The target is a bacterial CSD domain-containing protein.

Target sequence: MPTGTVKFFNTEKGYGFIANEDGSGDNFVHITALERAGMTTLNKDQRVSYDLETDQRGKTAAVNVQPA

Starting minibinder: NQQQEEEDQEAARILIAAVARQIAELEGAHVDDARDQRLKRRLIAKKGAVRRYQRLPRLDVPAIAGDLDEMMDLLAGIYKTLLRLSQ

In silico complex, binder last:
């Protein structure tokens, strides 16, 4: 299960980016990805685990975000 | 304050890099859906600004805040289709 750290999260807009721990890149995250873990926001530098989901267009986002 | 300014710089750089990547991907792609076509056009229209911002060693974040906000909304539009997949 990938892990990473939150680069930023704009609470007003409800999205941000998570940097993969291995340095391979940043992943978009939307606030709805936090719901299963009961989280309402993310903080800069917070360590999290997540799944990566890719759609038909090849766009990848972090989903099912959990505290790490 | 100094910490906030550095956080704003980092957030802006991440956003601008993400936009640049999406522009490159979309320029080479066929897009059938009309909503995605409008998002593609709007995002590609940011190419000049993105190139200019990437050349600057430091951004005047307050001065470009509206542009950054629009870029964030365009990225969110692209990724909302992913997050709202329906069958």
């Amino acid at each position: 299960m990938p892990t990473g750290t939150v680069k930023f999260f704009n609470t007003e807009k409800g999205y941000g980016f998570i940097a993969n721990e291995d340095g391979s890149g940043d992943n978009f995250v939307h606030i709805t990805a936090l719901e299963r873990a009961g989280m309402t926001t993310l903080n800069k530098d917070q360590r999290v685990s997540y799944d990566l989901e890719t759609d038909q267009r090849g766009k990848t986002a972090a989903v099912n975000v959990q505290p790490a | 304050n100094q910490q906030q300014e550095e956080e704003d710089q980092e957030a802006a750089r991440i956003l601008i890099a993400a936009v640049a990547r999406q522009i490159a991907e979309l320029e080479g792609a066929h897009v059938d859906d009309a909503r995605d076509q409008r998002l593609k056009r709007r995002l590609i229209a940011k190419k000049g600004a993105v190139r200019r911002y990437q050349r600057l060693p430091r951004l005047d974040v307050p001065a470009i805040a509206g542009d950054l906000d629009e870029m964030m909304d365009l990225l969110a539009g692209i990724y909302k289709t992913l997050l709202r997949l329906s069958q």

All structures and binding outcomes described here were computed, not measured.

## Variant 1: positions 14 and 83

Judged against the starting design, the I14->Y/L83->N variant's predicted hold on the target was looser. The binder's I14, in helix 1, had rested against target K7, F8 and F17, and its L83, in helix 3, against target H30. The variant could not be placed reliably on the target. Crowding by tyrosine or loss of leucine's hydrophobic surface could have been responsible. The start remained the working design.

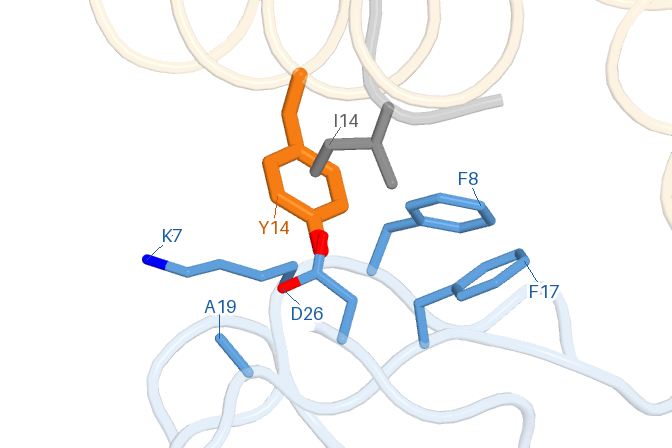
I14->Y, with the old side chain in gray, the new one in orange, and target K7, F8, F17 and D26 in blue. In every panel, a dashed line is a polar contact in that particular model; a bond that most other predictions lack is treated as absent in the text.

## Variant 2: position 79

With Y79->V, the binder was predicted to bind worse. Its helix 3 tyrosine had lain against target F28 and K59, and with valine no dependable binding arrangement emerged. A short, branched side chain probably could not span the space that the ring had filled.

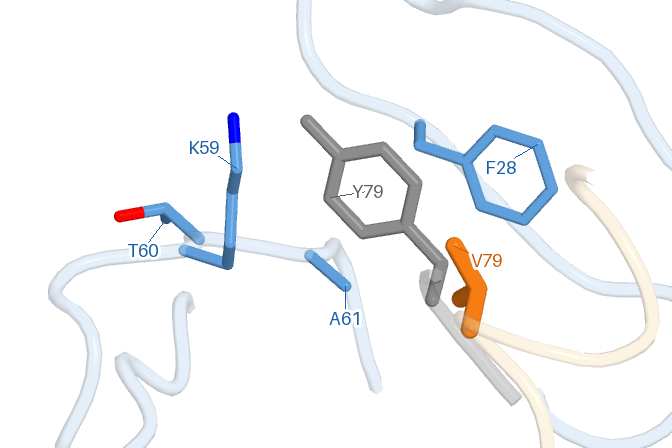
Y79->V beside target F28, K59, T60 and A61.

## Variant 3: position 76

A76->L, in helix 3, favored binding in the model. Alanine had reached only target Y15, whereas leucine touched F28 as well. The longer hydrophobic side chain plausibly filled a gap beside these aromatic rings, shielding them from water. L76 joined the working design.

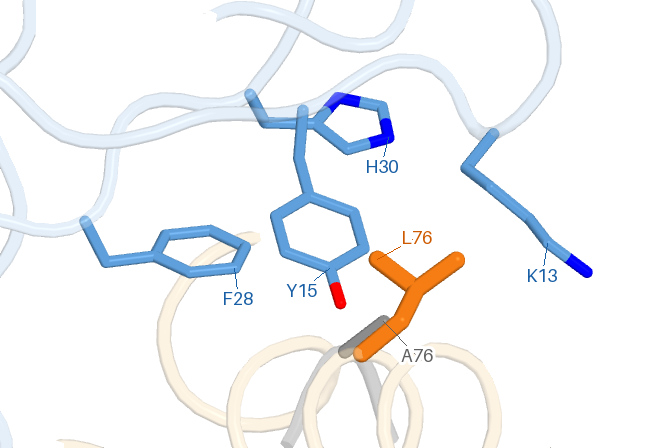
A76->L with target K13, Y15, F28 and H30.

## Variant 4: position 75

Per the model, L75->Y probably impaired recognition of the target. This helix 3 position traded contact with target F17 for F28. The binder also lost hydrogen bonds from Q22 to target K59 and from the M72 backbone to target Y15. In this setting, fitting the larger ring seemed to cost interactions elsewhere.

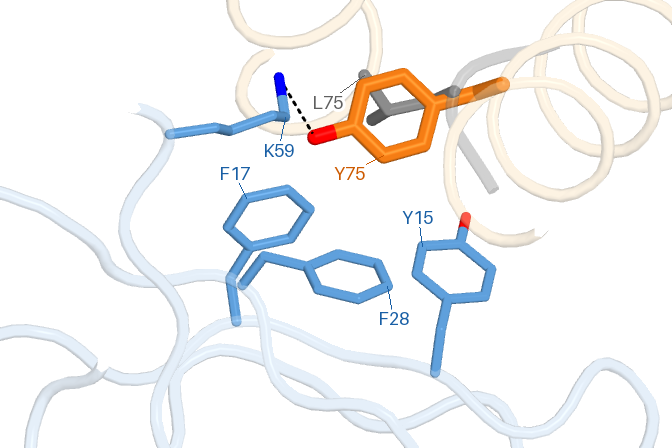
L75->Y among target Y15, F17, F28 and K59.

## Variant 5: positions 76, 78 and 82

The call for L76->Y/I78->Q/L82->T was that predicted binding went down. In helix 3, Y76 met target F17 and F28 instead of Y15 and F28. The binder's Q78 hydrogen-bonded to target D55, replacing a backbone bond to R57, and its T82 gave up leucine's contacts with target D55 and K59 through A61. The binder also shifted, losing polar links to target K59, so no single mutation could be blamed.

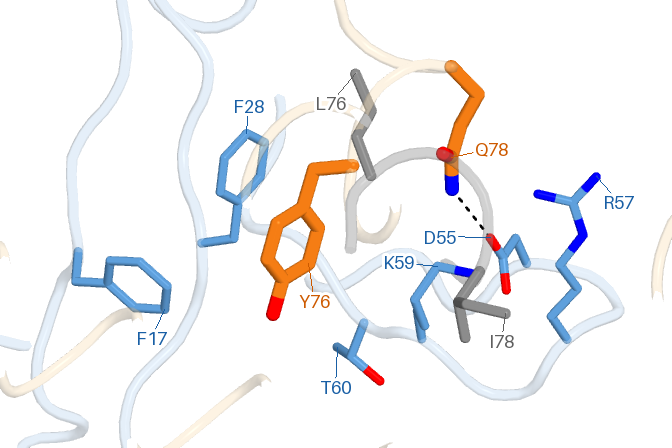
L76->Y/I78->Q near target F17, F28, D55 and R57, with the old binder overlaid on the new pose.

## Variant 6: positions 7, 14 and 69

Against the working design, E7->D/I14->P/D69->E had a far looser predicted hold. The binder's E7 had touched target K44, its I14 had met target K7 and F8, and its D69 had paired with target K13. No trustworthy complex emerged for comparison. Both acidic swaps preserved charge, whereas proline breaks a helix's backbone hydrogen bonding, making it the likeliest suspect, though it was not tested alone.

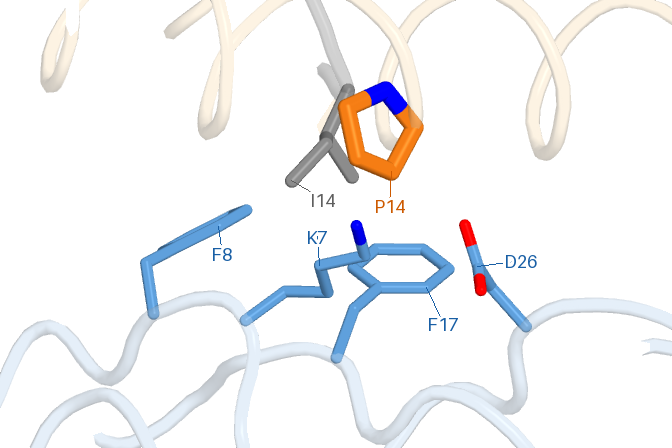
I14->P beside target K7, F8, F17 and D26.

## Variant 7: position 76

As for L76->F, the variant was predicted to bind worse. Phenylalanine kept contact with target Y15 but reached H30 in place of F28. Since leucine had also beaten alanine, the site appeared to suit a medium-sized aliphatic group better than a small residue or a rigid ring.

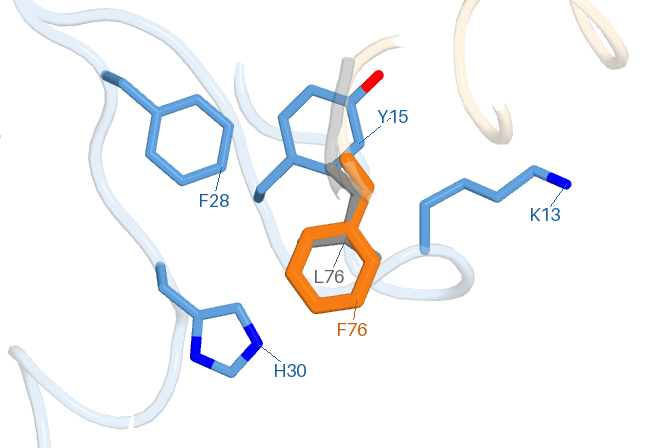
L76->F with target K13, Y15, F28 and H30.

## Variant 8: positions 7 and 25

E7->S/E25->I, both in helix 1, strongly disfavored modelled binding. Serine only grazed target K44, where glutamate had rested. Isoleucine gave up a salt bridge to target K59 for glancing contact with R57 and G58. The binder's Q22, D69 and M72 lost polar interactions too. Removing acids near lysines may have hurt, but the mutations' effects could not be separated.

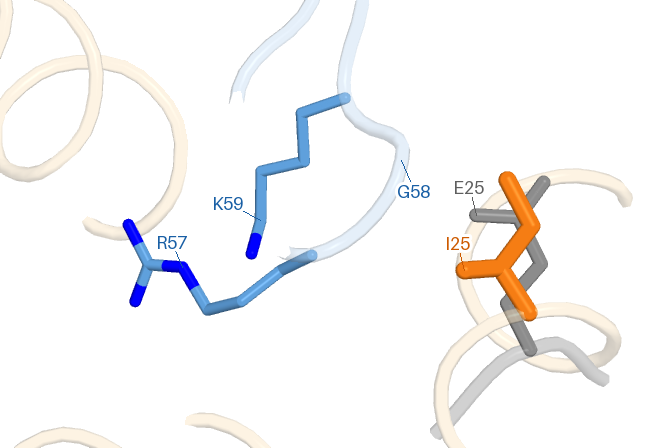
E25->I near target R57, G58 and K59.

## Variant 9: positions 10, 73 and 85

According to the model, E10->D/D73->Q/L85->R probably left recognition intact. The shorter acid in helix 1 kept its salt bridge to target K44 but not to K7. In helix 3, glutamine lost the bridge to target K13, and arginine lost leucine's faint touch on target D55. Other contacts came and went, so these salt bridges were either dispensable or compensated for. The mutations were not kept.

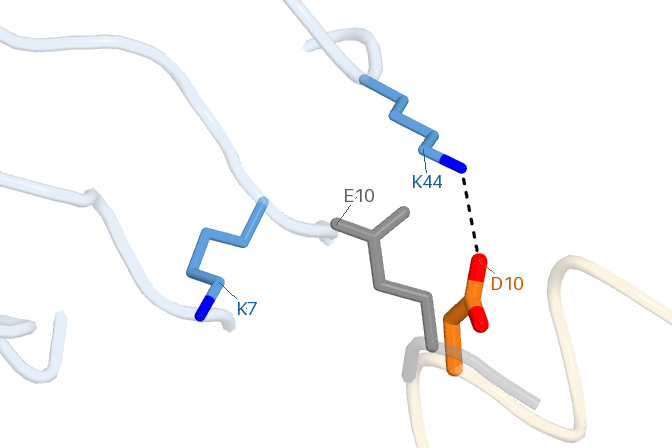
E10->D with target K7 and K44.

## Variant 10: position 18

For A18->F, computed binding went up. Alanine in helix 1 had touched target F17, and phenylalanine extended to F28 as well. The binder shifted and lost the salt bridges from its E10 to target K44 and its D69 to target K13. Covering more of the aromatic surface apparently outweighed those losses, and F18 was carried forward.

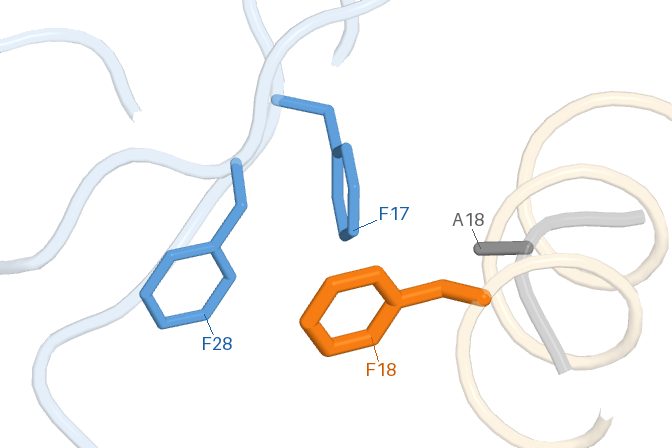
A18->F beside target F17 and F28.

## Variant 11: position 14

Compared with the working design, the I14->R variant's expected hold was far looser. Isoleucine had covered target K7, F8 and F17. Arginine lost target F17 and brought its positive charge close to target K7, although it formed a salt bridge with target D26. That bridge probably could not repay the repulsion and lost hydrophobic contact.

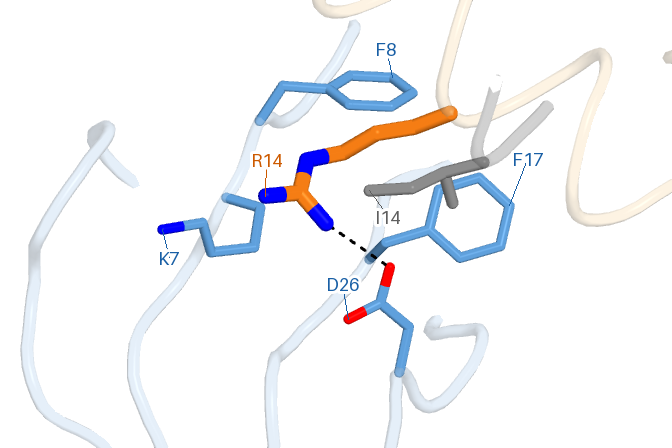
I14->R among target K7, F8, F17 and D26.

## Variant 12: positions 14, 76 and 83

With I14->K/L76->K/L83->H, the binder was predicted to bind far worse, and its placement became uncertain. Its I14 and L76 had covered the target's aromatic patch, while its L83 had only brushed target D55. Burying lysines against that patch would strip water from their charges, a plausible penalty, though no mutation was isolated.

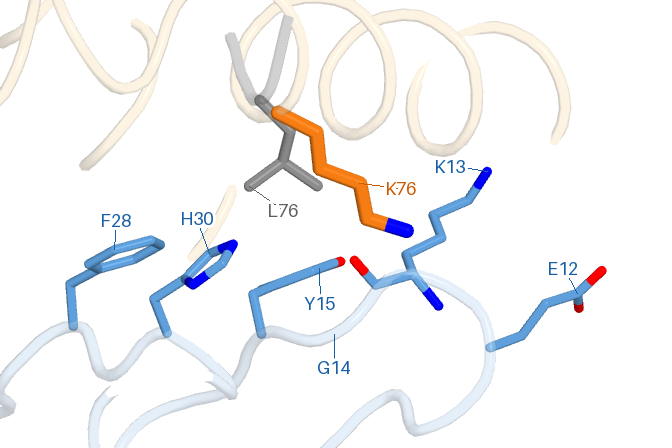
L76->K near target K13, Y15, F28 and H30, with the variant overlaid on the earlier design's pose.

## Variant 13: position 69

D69->W, in helix 3, had a neutral influence on predicted binding. Aspartate had touched target K13, and tryptophan added E12. The binder shifted, its M72 reached target N10 and K13, and its E10 regained a salt bridge to target K44. Extra contacts did not guarantee a better design, and D69 stayed.

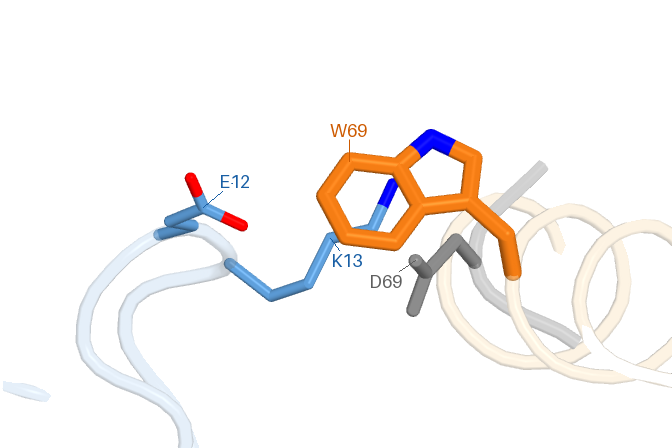
D69->W beside target E12 and K13.

## Variant 14: position 14

Per the model, I14->M probably weakened recognition. Methionine kept target K7 and F17 but exchanged F8 for D26. Because this swap preserved hydrophobic character, shape seemed to matter too: compact, branched isoleucine may have fitted better than a long, flexible chain.

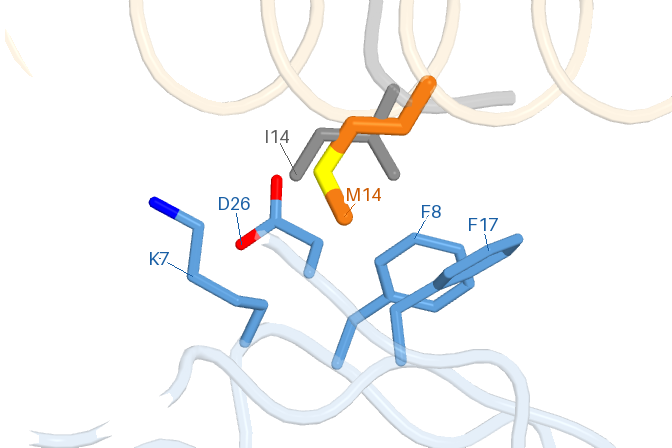
I14->M with target K7, F8, F17 and D26.

## Variant 15: positions 22 and 85

The call for Q22->D/L85->Y was a large drop in predicted binding. In helix 1, aspartate turned a hydrogen bond with target K59 into a salt bridge. Near the end of helix 3, tyrosine skimmed target Q56, where leucine had lacked a stable partner. The binder moved, gaining some contacts but losing others, including its E10 bridge to target K7. These changes did not clearly explain so large a drop.

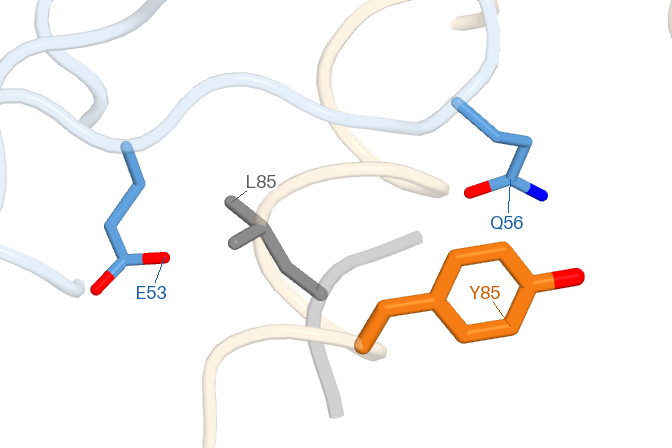
L85->Y near target E53 and Q56.

## Variant 16: positions 75 and 80

Judged against the working design, L75->Y/K80->E had a firmer predicted hold. Neither helix 3 position had been consistently engaging the target. Now tyrosine lay against target F28, and glutamate touched and hydrogen-bonded to target H30.

L75->Y alone had fared worse in variant 4, which makes E80 a tempting explanation. However, the binder had since acquired F18 and shifted, so the tyrosine's surroundings also differed. Both mutations were kept.

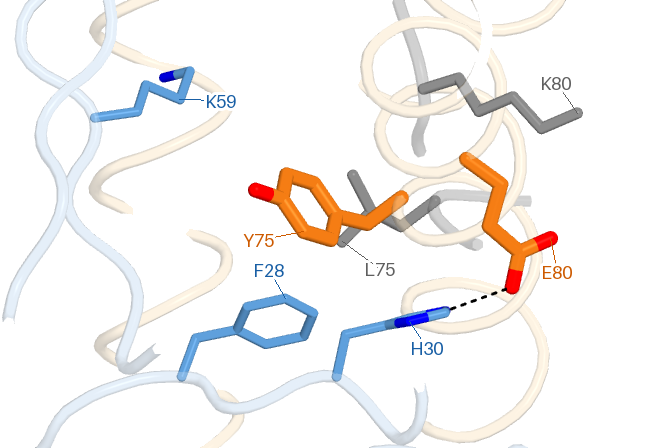
L75->Y/K80->E with target F28, H30 and K59.

## Variant 17: positions 15, 25 and 36

As for L15->I/E25->I/D36->Y, the variant was predicted to bind better. In helix 1, position 15 went from grazing target Y15 to resting on F8, and position 25 moved from target K59 to Q56. In helix 2, tyrosine replaced an unengaged aspartate and hydrogen-bonded to the backbone of target R57. The binder's Q22 switched its hydrogen bond from target K59 to T60, and its A29 met target R57.

Closer engagement of this target loop may have helped. E25->I had also appeared in the much poorer variant 8, so it could not be called favorable by itself. All three mutations entered the working design.

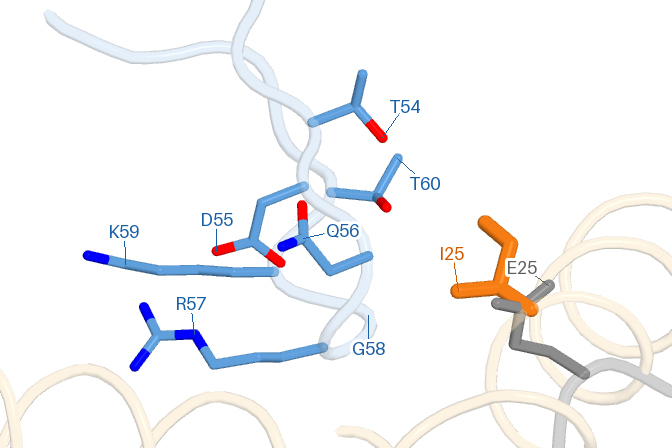
E25->I alongside target T54 through T60, including Q56 and K59.

## Variant 18: position 11

A11->Y, in helix 1, neither favored nor disfavored modelled binding. Tyrosine kept alanine's contact with target F8, leaned on target K7 and hydrogen-bonded to its backbone. The binder's E7 also gained a salt bridge to target K44. These polar bonds may merely have replaced bonds to water, and A11 was retained.

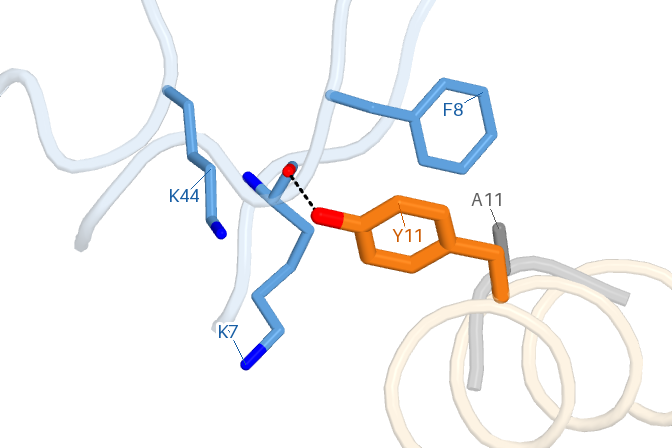
A11->Y beside target K7, F8 and K44.

## Variant 19: positions 8, 36 and 79

In the model, D8->E/Y36->F/Y79->F probably impaired recognition. Binder position 8 had no lasting target contact with either acid. Lacking a hydroxyl, the binder's F36 lost the bond to target R57's backbone, while its F79 kept target F28 and H30 but lost K59 and A61. Its Q22 also let go of target T60. The tyrosine hydroxyls were the likely difference, though neither was removed alone. The mutations were dropped.

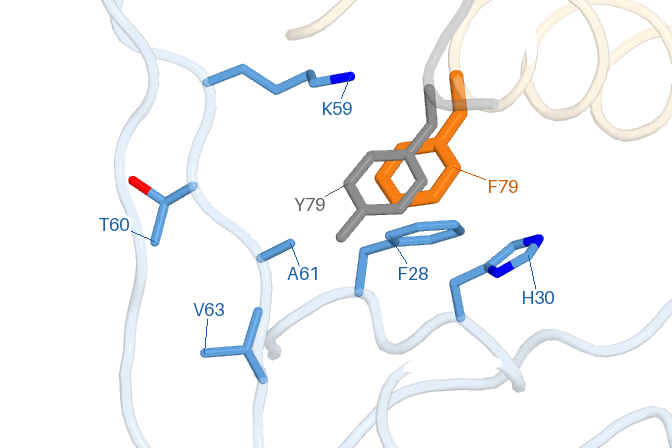
Y79->F with target F28, H30, K59 and A61.

## The best design

Variant 17 was the best overall and was predicted to bind far better than the start. It carried L15->I/A18->F/E25->I/D36->Y/L75->Y/A76->L/K80->E, and its interface was modelled with confidence.

Final sequence: NQQQEEEDQEAARIIIAFVARQIAILEGAHVDDARYQRLKRRLIAKKGAVRRYQRLPRLDVPAIAGDLDEMMDLYLGIYETLLRLSQ

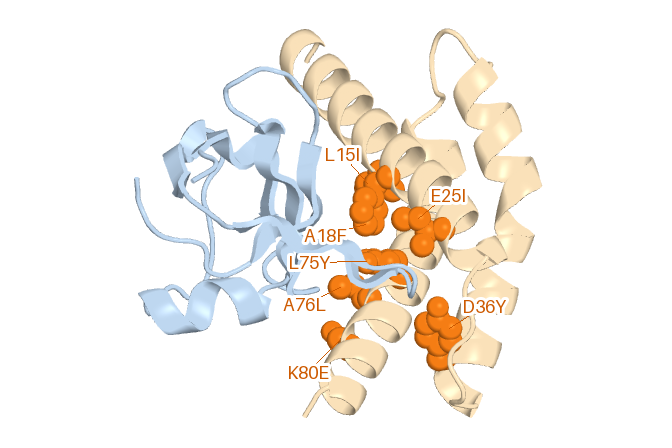
The final complex, with the target in pale blue, the binder in pale orange, and side chains that differ from the start as orange spheres.

## What this target wants from a binder

The predictions favored well-fitted hydrophobic cover for target F8, Y15, F17 and F28, supplied by helices 1 and 3. Single mutations gave the clearest evidence, supporting branched isoleucine at binder position 14, phenylalanine at 18, medium-sized leucine at 76, and tyrosine over valine at 79. The binder's I15, M72 and Y75 completed this surface.

Around that center, the favored design made hydrogen bonds from its E80 to target H30, its Y36 to the backbone of target R57, and its Q22 to target T60. Support for these came from combined mutations and was less certain. Larger rings at binder positions 11 and 69 added contacts without predicted benefit.

The predictions argued against arginine or methionine at binder position 14, shrinking 79, and either alanine or an aromatic ring at 76. More tentatively, they disfavored proline or tyrosine at 14, lysine facing the aromatic patch, and removing the hydroxyls at 36 and 79 together.